Fitting a helical minibinder to an EthD family reductase

The site on this EthD family reductase from Sphingomonas sp. TF3 is mostly helical and chemically mixed. Leucine, valine, methionine and tryptophan side chains lie among small alanines, with arginines and other polar groups nearby. A binder has to cover the nonpolar surface closely without leaving those polar groups short of partners. All structures and binding outcomes here are computed, not measured.

Target sequence: MGQERDQQAGRGQQDPRHPSVGLSDLWQHRTASDLWRNARRALLRVMAVITIIVCIKRKPGMTQEAFTAYWSDVHAPTLLACTDFTRHILSYVQHHLVVGGTAVAALFGASGDYDGVAALTFANEAALAAAFAEPKYITDVRPDEFNFVDIENCTTLLTSPFVVKAA

Starting binder, 87 residues: MSELEKEQDEKLFAALDAGMKKELLETLKEYFADVDAPEIYEEAVDLLMKMKNTSDPEEKQRYMDEFDEVFKKLLAKYEEVERKRRQ

Co-folded model of the target and the binder:
């Protein structure tokens, strides 16, 4: 689907001190309030968090159980010890496959052949870039990924979350 | 934990903040036709950064309210410049 414009018909009471302006060569009903609304939307987009989604394939030769255990019991502590890297992260969730979940997933269409999903959230793209450029990520965390991840066969998505329903 | 680690952390965060500040500033200038209001732009950007960097909902709301007041000043400056342009 193409983009869906979120129509927000401002229904609030107008503050009498806000200029009701029939100003200038802009449309008379869109000068001040349109500028405010559009600038606010643009600023909120700049401030939107970014979630990188990594759909992970396990290293050939590992069982699913060994992969999941390594990820949670070895890699996660290694990552957390790298405070220079983790300070950039607002949220990090490992999504482990549910045992027997493949049959349920098939009810919703074709399923991928991934062994887990990492979701890491950053304040913006600059914070994401800075995190993965940290020397200790490069020396300590990245090499450990080669112990359990099939790096070349992962799929990475850079996303902007929109919360439809909160927990 | 050391004083050196704190100083290095502060230096890193300052660089990341500078990048976001720059993008916010350029966005504001774009929408207000780069009107000459450097102190107002800086105040607006600083409030947006404070709003982003606090986890306290009451502080976030206060910064948002302060930003709205600064935004009104920027709008007034823009309208003043547009009025003179029409003369």
């Amino acid at each position: 689907m193409g983009q869906e414009r979120d129509q927000q018909a401002g229904r609030g009471q107008q503050d009498p001190r806000h200029p009701s302006v029939g100003l200038s060569d802009l449309w008379q009903h869109r000068t001040a309030s349109d500028l405010w609304r559009n600038a606010r939307r643009a600023l909120l987009r700049v401030m939107a968090v970014i979630t990188i989604i990594v759909c992970i394939k396990r290293k050939p030769g590992m069982t699913q159980e060994a992969f999941t255990a390594y990820w949670s019991d070895v890699h996660a502590p290694t990552l957390l010890a790298c405070t220079d890297f983790t300070r950039h992260i607002l949220s990090y969730v490992q999504h482990h496959l549910v045992v027997g979940g493949t049959a349920v997933a098939a009810l919703f269409g074709a399923s991928g052949d991934y062994d887990g999903v990492a979701a890491l959230t950053f304040a913006n793209e600059a914070a994401l870039a800075a995190a993965f450029a940290e020397p200790k990520y490069i020396t300590d965390v990245r090499p450990d990924e080669f112990n359990f991840v099939d790096i070349e066969n992962c799929t990475t998505l850079l996303t902007s979350p929109f919360v439809v329903k909160a927990a | 934990m050391s004083e050196l680690e704190k100083e290095q952390d502060e230096k890193l965060f300052a660089a990341l903040d500078a990048g976001m500040k720059k993008e916010l500033l350029e966005t504001l200038k774009e929408y207000f036709a780069d009107v000459d209001a450097p102190e107002i732009y800086e105040e607006a950007v600083d409030l947006l950064m404070k709003m982003k960097n606090t986890s306290d909902p009451e502080e976030k709301q206060r910064y948002m309210d302060e930003f709205d007041e600064v935004f009104k000043k920027l709008l007034a400056k823009y309208e003043e410049v547009e009025r003179k342009r029409r003369q």

Each trial mutates the template, meaning the best binder so far, and is compared with it. Mutated positions always belong to the binder. The first template is the starting design, which has no reliable predicted pose on the target.

Trial 1. D to E at position 9, L to A at 24 and T to L at 27: predicted binding deteriorates versus the template. These helix 1 mutations lengthen an acid, shrink a leucine and replace a threonine with a larger nonpolar group. Neither design docks convincingly, so no contacts explain the difference. The template stays.

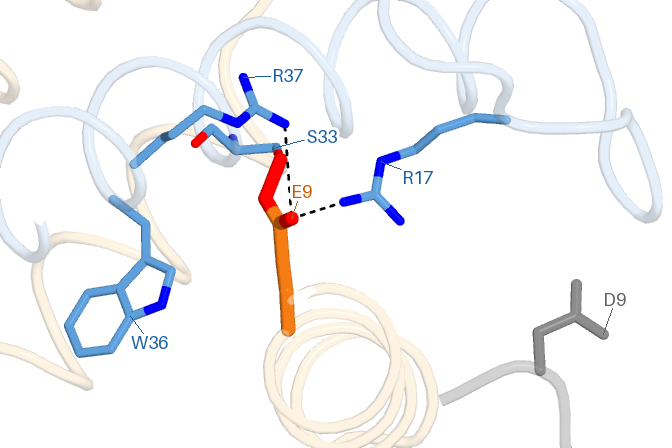
D to E at position 9 near target R17, S33, W36 and R37, with the old binder laid onto the new pose (old side chain gray, new one orange, target residues blue). The close-ups each come from a single predicted structure, whose polar contacts are dashed; a bond that most other predictions lack is treated as absent in the text.

Trial 2. The variant with Y to V at position 31, F to W at 32 and R to L at 86 looks like a worse binder than the template in the prediction. It removes a ring from helix 1, enlarges one in the following loop and takes a charge off helix 3. There is still no dependable pose to interpret, and the mutations are dropped.

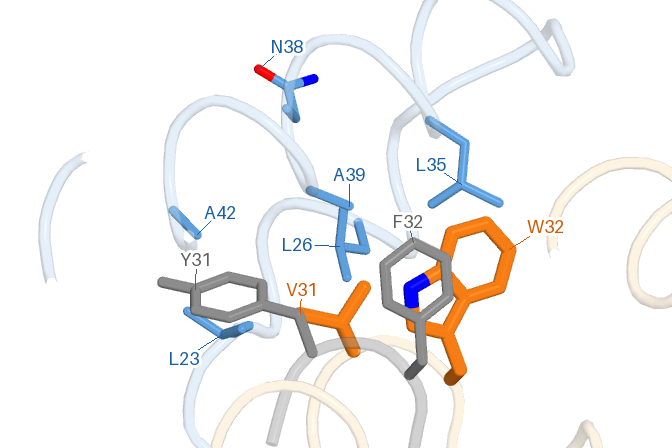
Y to V at position 31 and F to W at 32, with target L35, N38, A39 and A42.

Trial 3. If L to S at position 12, E to A at 23 and L to I at 28 are tested together, the variant is expected to come out ahead of the template. A credible pose appears. Along binder helix 1, I28 rests against target L43, S12 grazes target R87 and A23 grazes target V46. Isoleucine suits a leucine neighbor, and losing an acid beside a valine may help, but the contributions cannot be separated. This becomes the template.

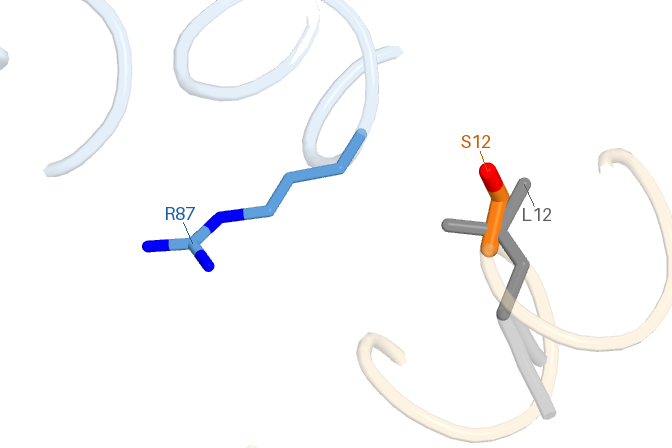
L to S at position 12 beside target R87, with the old binder laid onto the new pose.

Trial 4. L to F at positions 48 and 75, with Y to F at 78: predicted binding deteriorates sharply. In the template, L48 in helix 2 sits against target L43 and M47. In helix 3, L75 meets target W36, and Y78 covers target A32 and L35. The variant has no trustworthy pose. Rigid rings may fit poorly where the leucines were, though the lost tyrosine hydroxyl could also matter. The template stays.

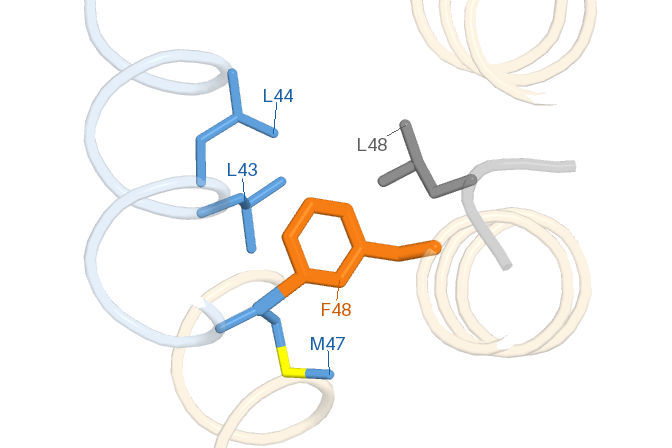
L to F at position 48, with target L43, L44 and M47.

Trial 5. The variant with M to D at position 20, Y to I at 31 and E to D at 42 looks like a worse binder in the model, and its pose becomes uncertain. Binder M20 had lain against target M47, an unpromising neighbor for a charge. Binder Y31 had spread across target P16, L35, N38, A39 and A42, a span isoleucine probably cannot cover. Position 42, in helix 2, had no lasting contact. None of this is kept.

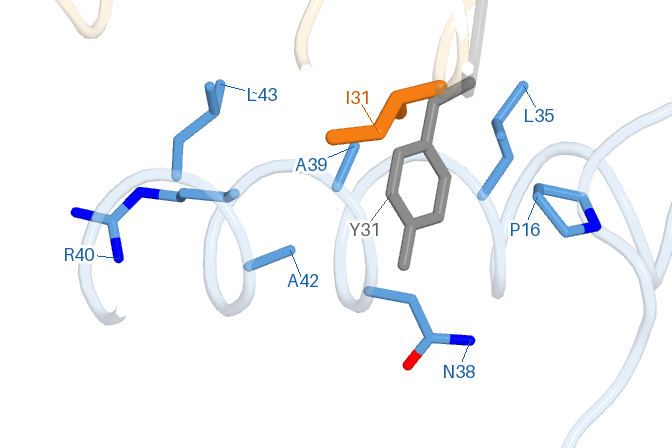
Y to I at position 31 near target P16, L35, N38, A39 and A42, with the variant laid onto the earlier pose.

Trial 6. If M to H at position 20, F to W at 32 and D to W at 68 are tested, the variant is predicted to come out far behind the template. It no longer docks reliably. The mutations put a polar ring by target M47, enlarge the side chain that lay on target L35 and A39, and remove the acid in helix 3 that formed a salt bridge with target R40. Any of these could be costly. The template stays.

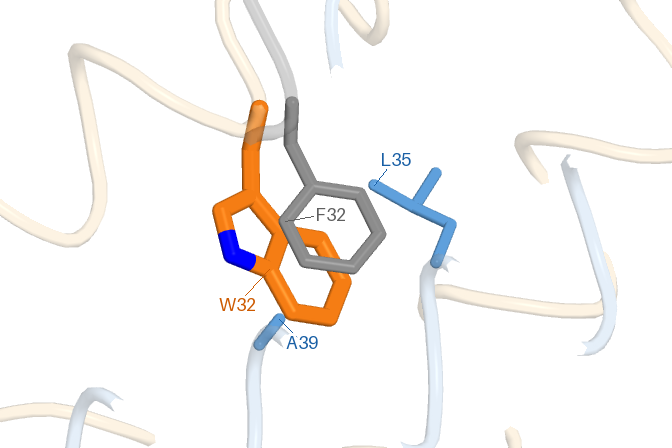
F to W at position 32 beside target L35 and A39, with the variant laid onto the earlier pose.

Trial 7. F to H at position 13, E to R at 30 and L to S at 48: predicted binding deteriorates, and the pose is again unresolved. Binder F13 had no persistent target contact. E30 only brushed target R17, but an arginine there could repel it. Serine at 48 is probably too small and polar to replace leucine against target L43 and M47. All are discarded.

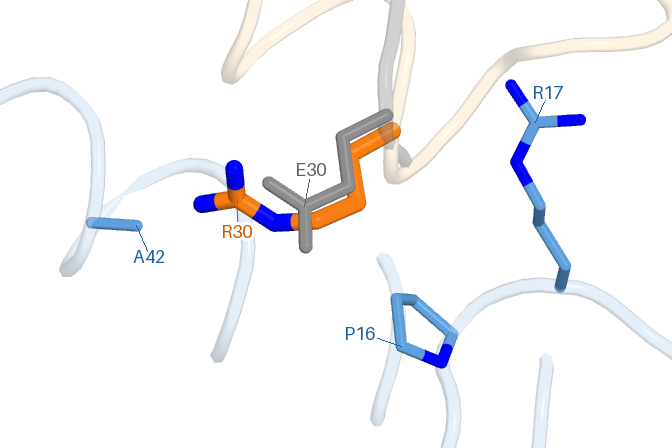
E to R at position 30 near target P16, R17 and A42, with the variant laid onto the earlier pose.

Trial 8. The variant with K to P at position 77 looks like a better binder than the template in the prediction. Neither side chain at this helix 3 position holds a contact with the target. The pose shifts, however: binder D68 gains packing against target W36, while binder K52 loses its packing against target M47. Proline tends to bend a helix and may reposition this one, but the contacts do not settle the cause. The proline is carried forward.

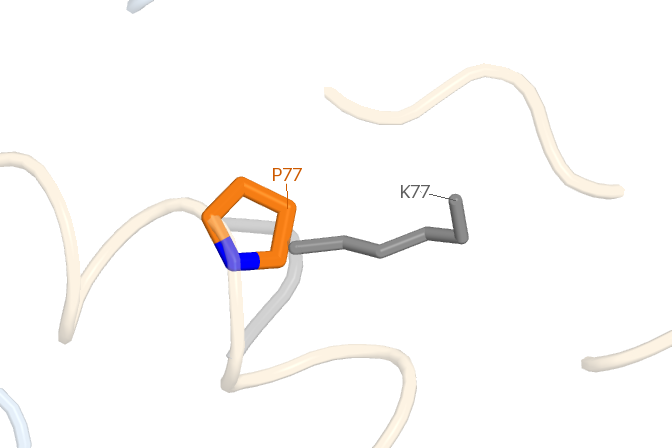
K to P at position 77, with the old binder laid onto the new pose and no target residue close enough to draw.

Trial 9. If D to E at position 34 is tested, it is expected to come out far behind the template. Binder D34, in the loop after helix 1, only skims target L23 and S24, yet with glutamate the pose becomes unreliable. Such light contacts do not explain the loss. The charge is unchanged, so the shorter aspartate may be helping to shape the loop. It stays.

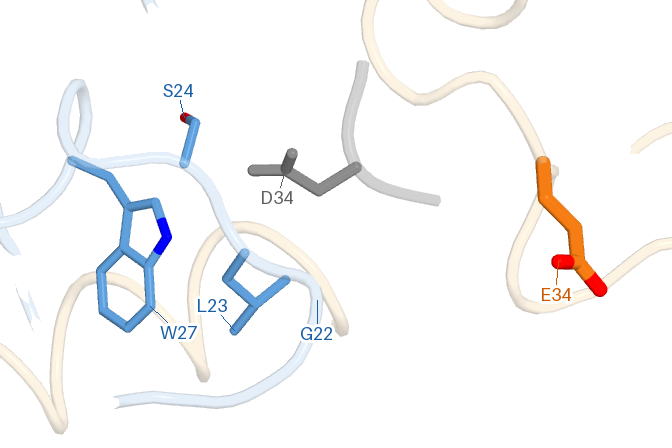
D to E at position 34 near target G22, L23, S24 and W27, with the variant laid onto the earlier pose.

Trial 10. L to H at position 16, K to Y at 52 and Y to W at 78: predicted binding improves over the template. Where binder L16 just reached target A127, H16 packs against A127 and H88 and hydrogen bonds to H88. Where binder K52 skimmed target M47, Y52 lies against it and hydrogen bonds to target N124. Both rings offer a flat face and a polar group, which plausibly suits these mixed surfaces. Position 78 exchanges target W27 and L35 for T31, A32 and L35. The pose shifts, and binder L75 leaves target L35. No single mutation can claim the gain, and all enter the template.

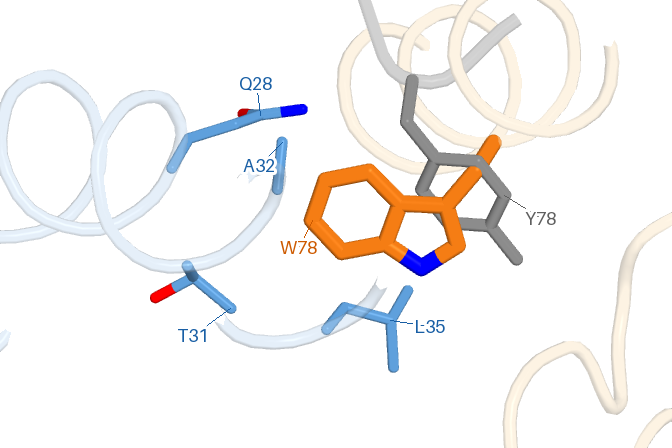
Y to W at position 78 with target Q28, T31, A32 and L35, the old binder laid onto the new pose.

Trial 11. The variant with S to V at position 12 looks like a far better binder than the template in the model. Serine packed against target R87 alone, whereas valine also reaches target H88. Arginine's hydrocarbon stem and histidine's ring face can both accept nonpolar packing, so a compact branched group probably fills this spot better than a hydroxyl. The valine is carried forward.

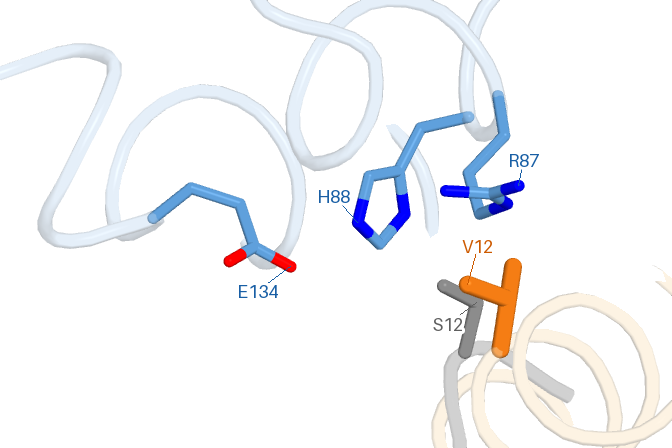
S to V at position 12, with target R87, H88 and E134.

Trial 12. If A to Q at position 23, L to M at 24 and T to V at 27 are tested, the variant is predicted to come out far behind the template. Binder Q23 meets target V46 more fully than alanine did. M24 keeps leucine's target partners, L43, V46 and M47, and V27 keeps threonine's, A42 and L43. The contacts do not account for the drop, and the template stays.

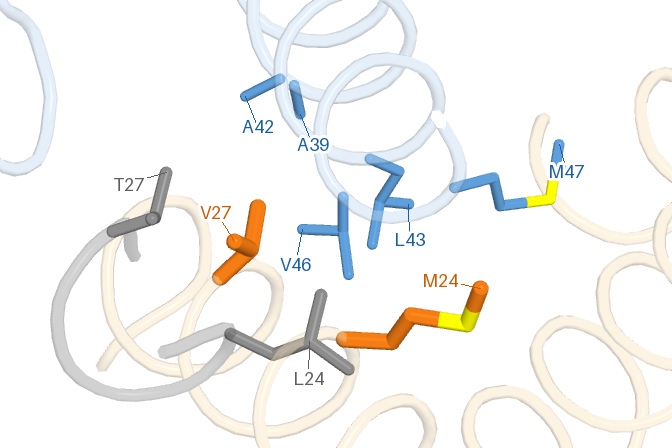
L to M at position 24 and T to V at 27, with target A42, L43, V46 and M47.

Trial 13. H to Y at position 16, Y to K at 52 and R to K at 86: predicted binding deteriorates sharply. Binder Y16 retains the packing on target H88 and A127 and the hydrogen bond to H88. K52 loses the hydrogen bond to target N124 and only grazes M47. Position 86 gives up a faint touch on target S24, while binder M20 gains target V46. The losses at 52 are the likeliest cause, though they are not isolated. Nothing is kept.

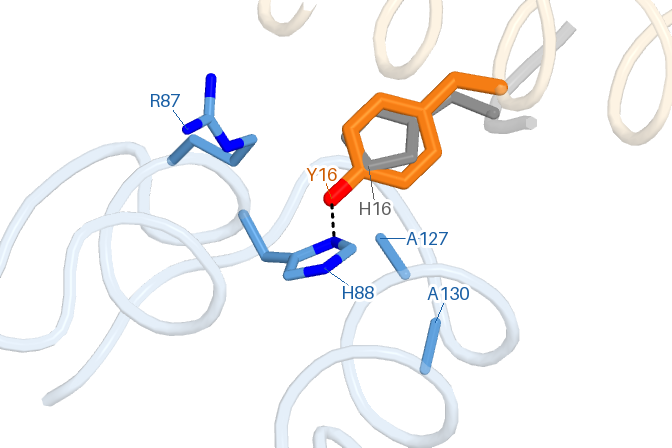
H to Y at position 16, with target R87, H88, A127 and A130.

Trial 14. The variant with only L to M at position 24 looks like a far worse binder in the prediction. Methionine still meets target L43 and M47 but misses V46. It did reach V46 in trial 12, so that contact may not be the whole story. Branched leucine probably fits this patch more snugly than a flexible, unbranched chain. The leucine stays.

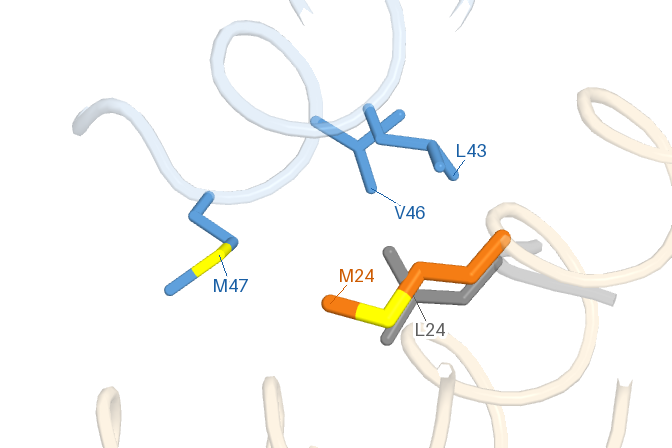
L to M at position 24, with target L43, V46 and M47.

Trial 15. If G to D at position 19, L to M at 24 and L to I at 48 are tested, the variant is expected to come out far behind the template. No convincing pose remains. Besides repeating the costly methionine, it adds a charge where binder G19 lay close to target A126, and moves the branch point of the side chain that met target L43 and M47. Their separate effects are unknown, and the template stays.

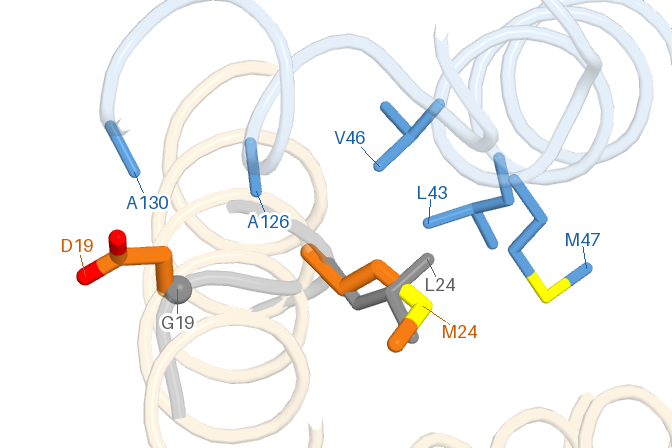
L to M at position 24 and G to D at 19 near target L43, V46, M47 and A126, with the variant laid onto the earlier pose.

The best design is the template from trial 11. It has a confidently modelled interface and is predicted to bind far better than the start. It carries V12, H16, A23, I28, Y52, P77 and W78.

Final binder: MSELEKEQDEKVFAAHDAGMKKALLETIKEYFADVDAPEIYEEAVDLLMKMYNTSDPEEKQRYMDEFDEVFKKLLAPWEEVERKRRQ

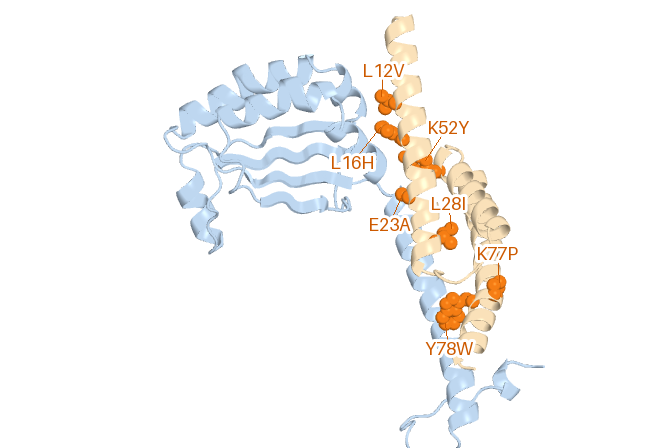
The whole final complex, with the target pale blue, the binder pale orange and side chains that differ from the start as orange spheres.

The predictions favor closely fitted nonpolar side chains over target L43, V46 and M47. Binder L24 is the best supported, joined by M20, T27, I28, L48, M51 and F67. Along target T31 to A42, they favor broad cover from the binder's aromatic Y31, F32, F71 and W78, with L75 against target A32 and W36.

Around this core, the favored binder has a compact nonpolar valine at 12 against target R87 and H88, and hydrogen-bonding rings at 16 and 52 for target H88 and N124. Acids at binder positions 9 and 68 pair with target R87 and R40. Away from the main contacts, the predictions prefer aspartate at 34 and proline at 77, for reasons that remain uncertain.

The clearest things to avoid in the binder are methionine at 24, glutamate at 34 and serine in place of valine at 12. Polar residues at 20, smaller ones at 31, tryptophan at 32 and replacements for L48 or D68 also fare poorly in the predictions, though only in combination with other mutations.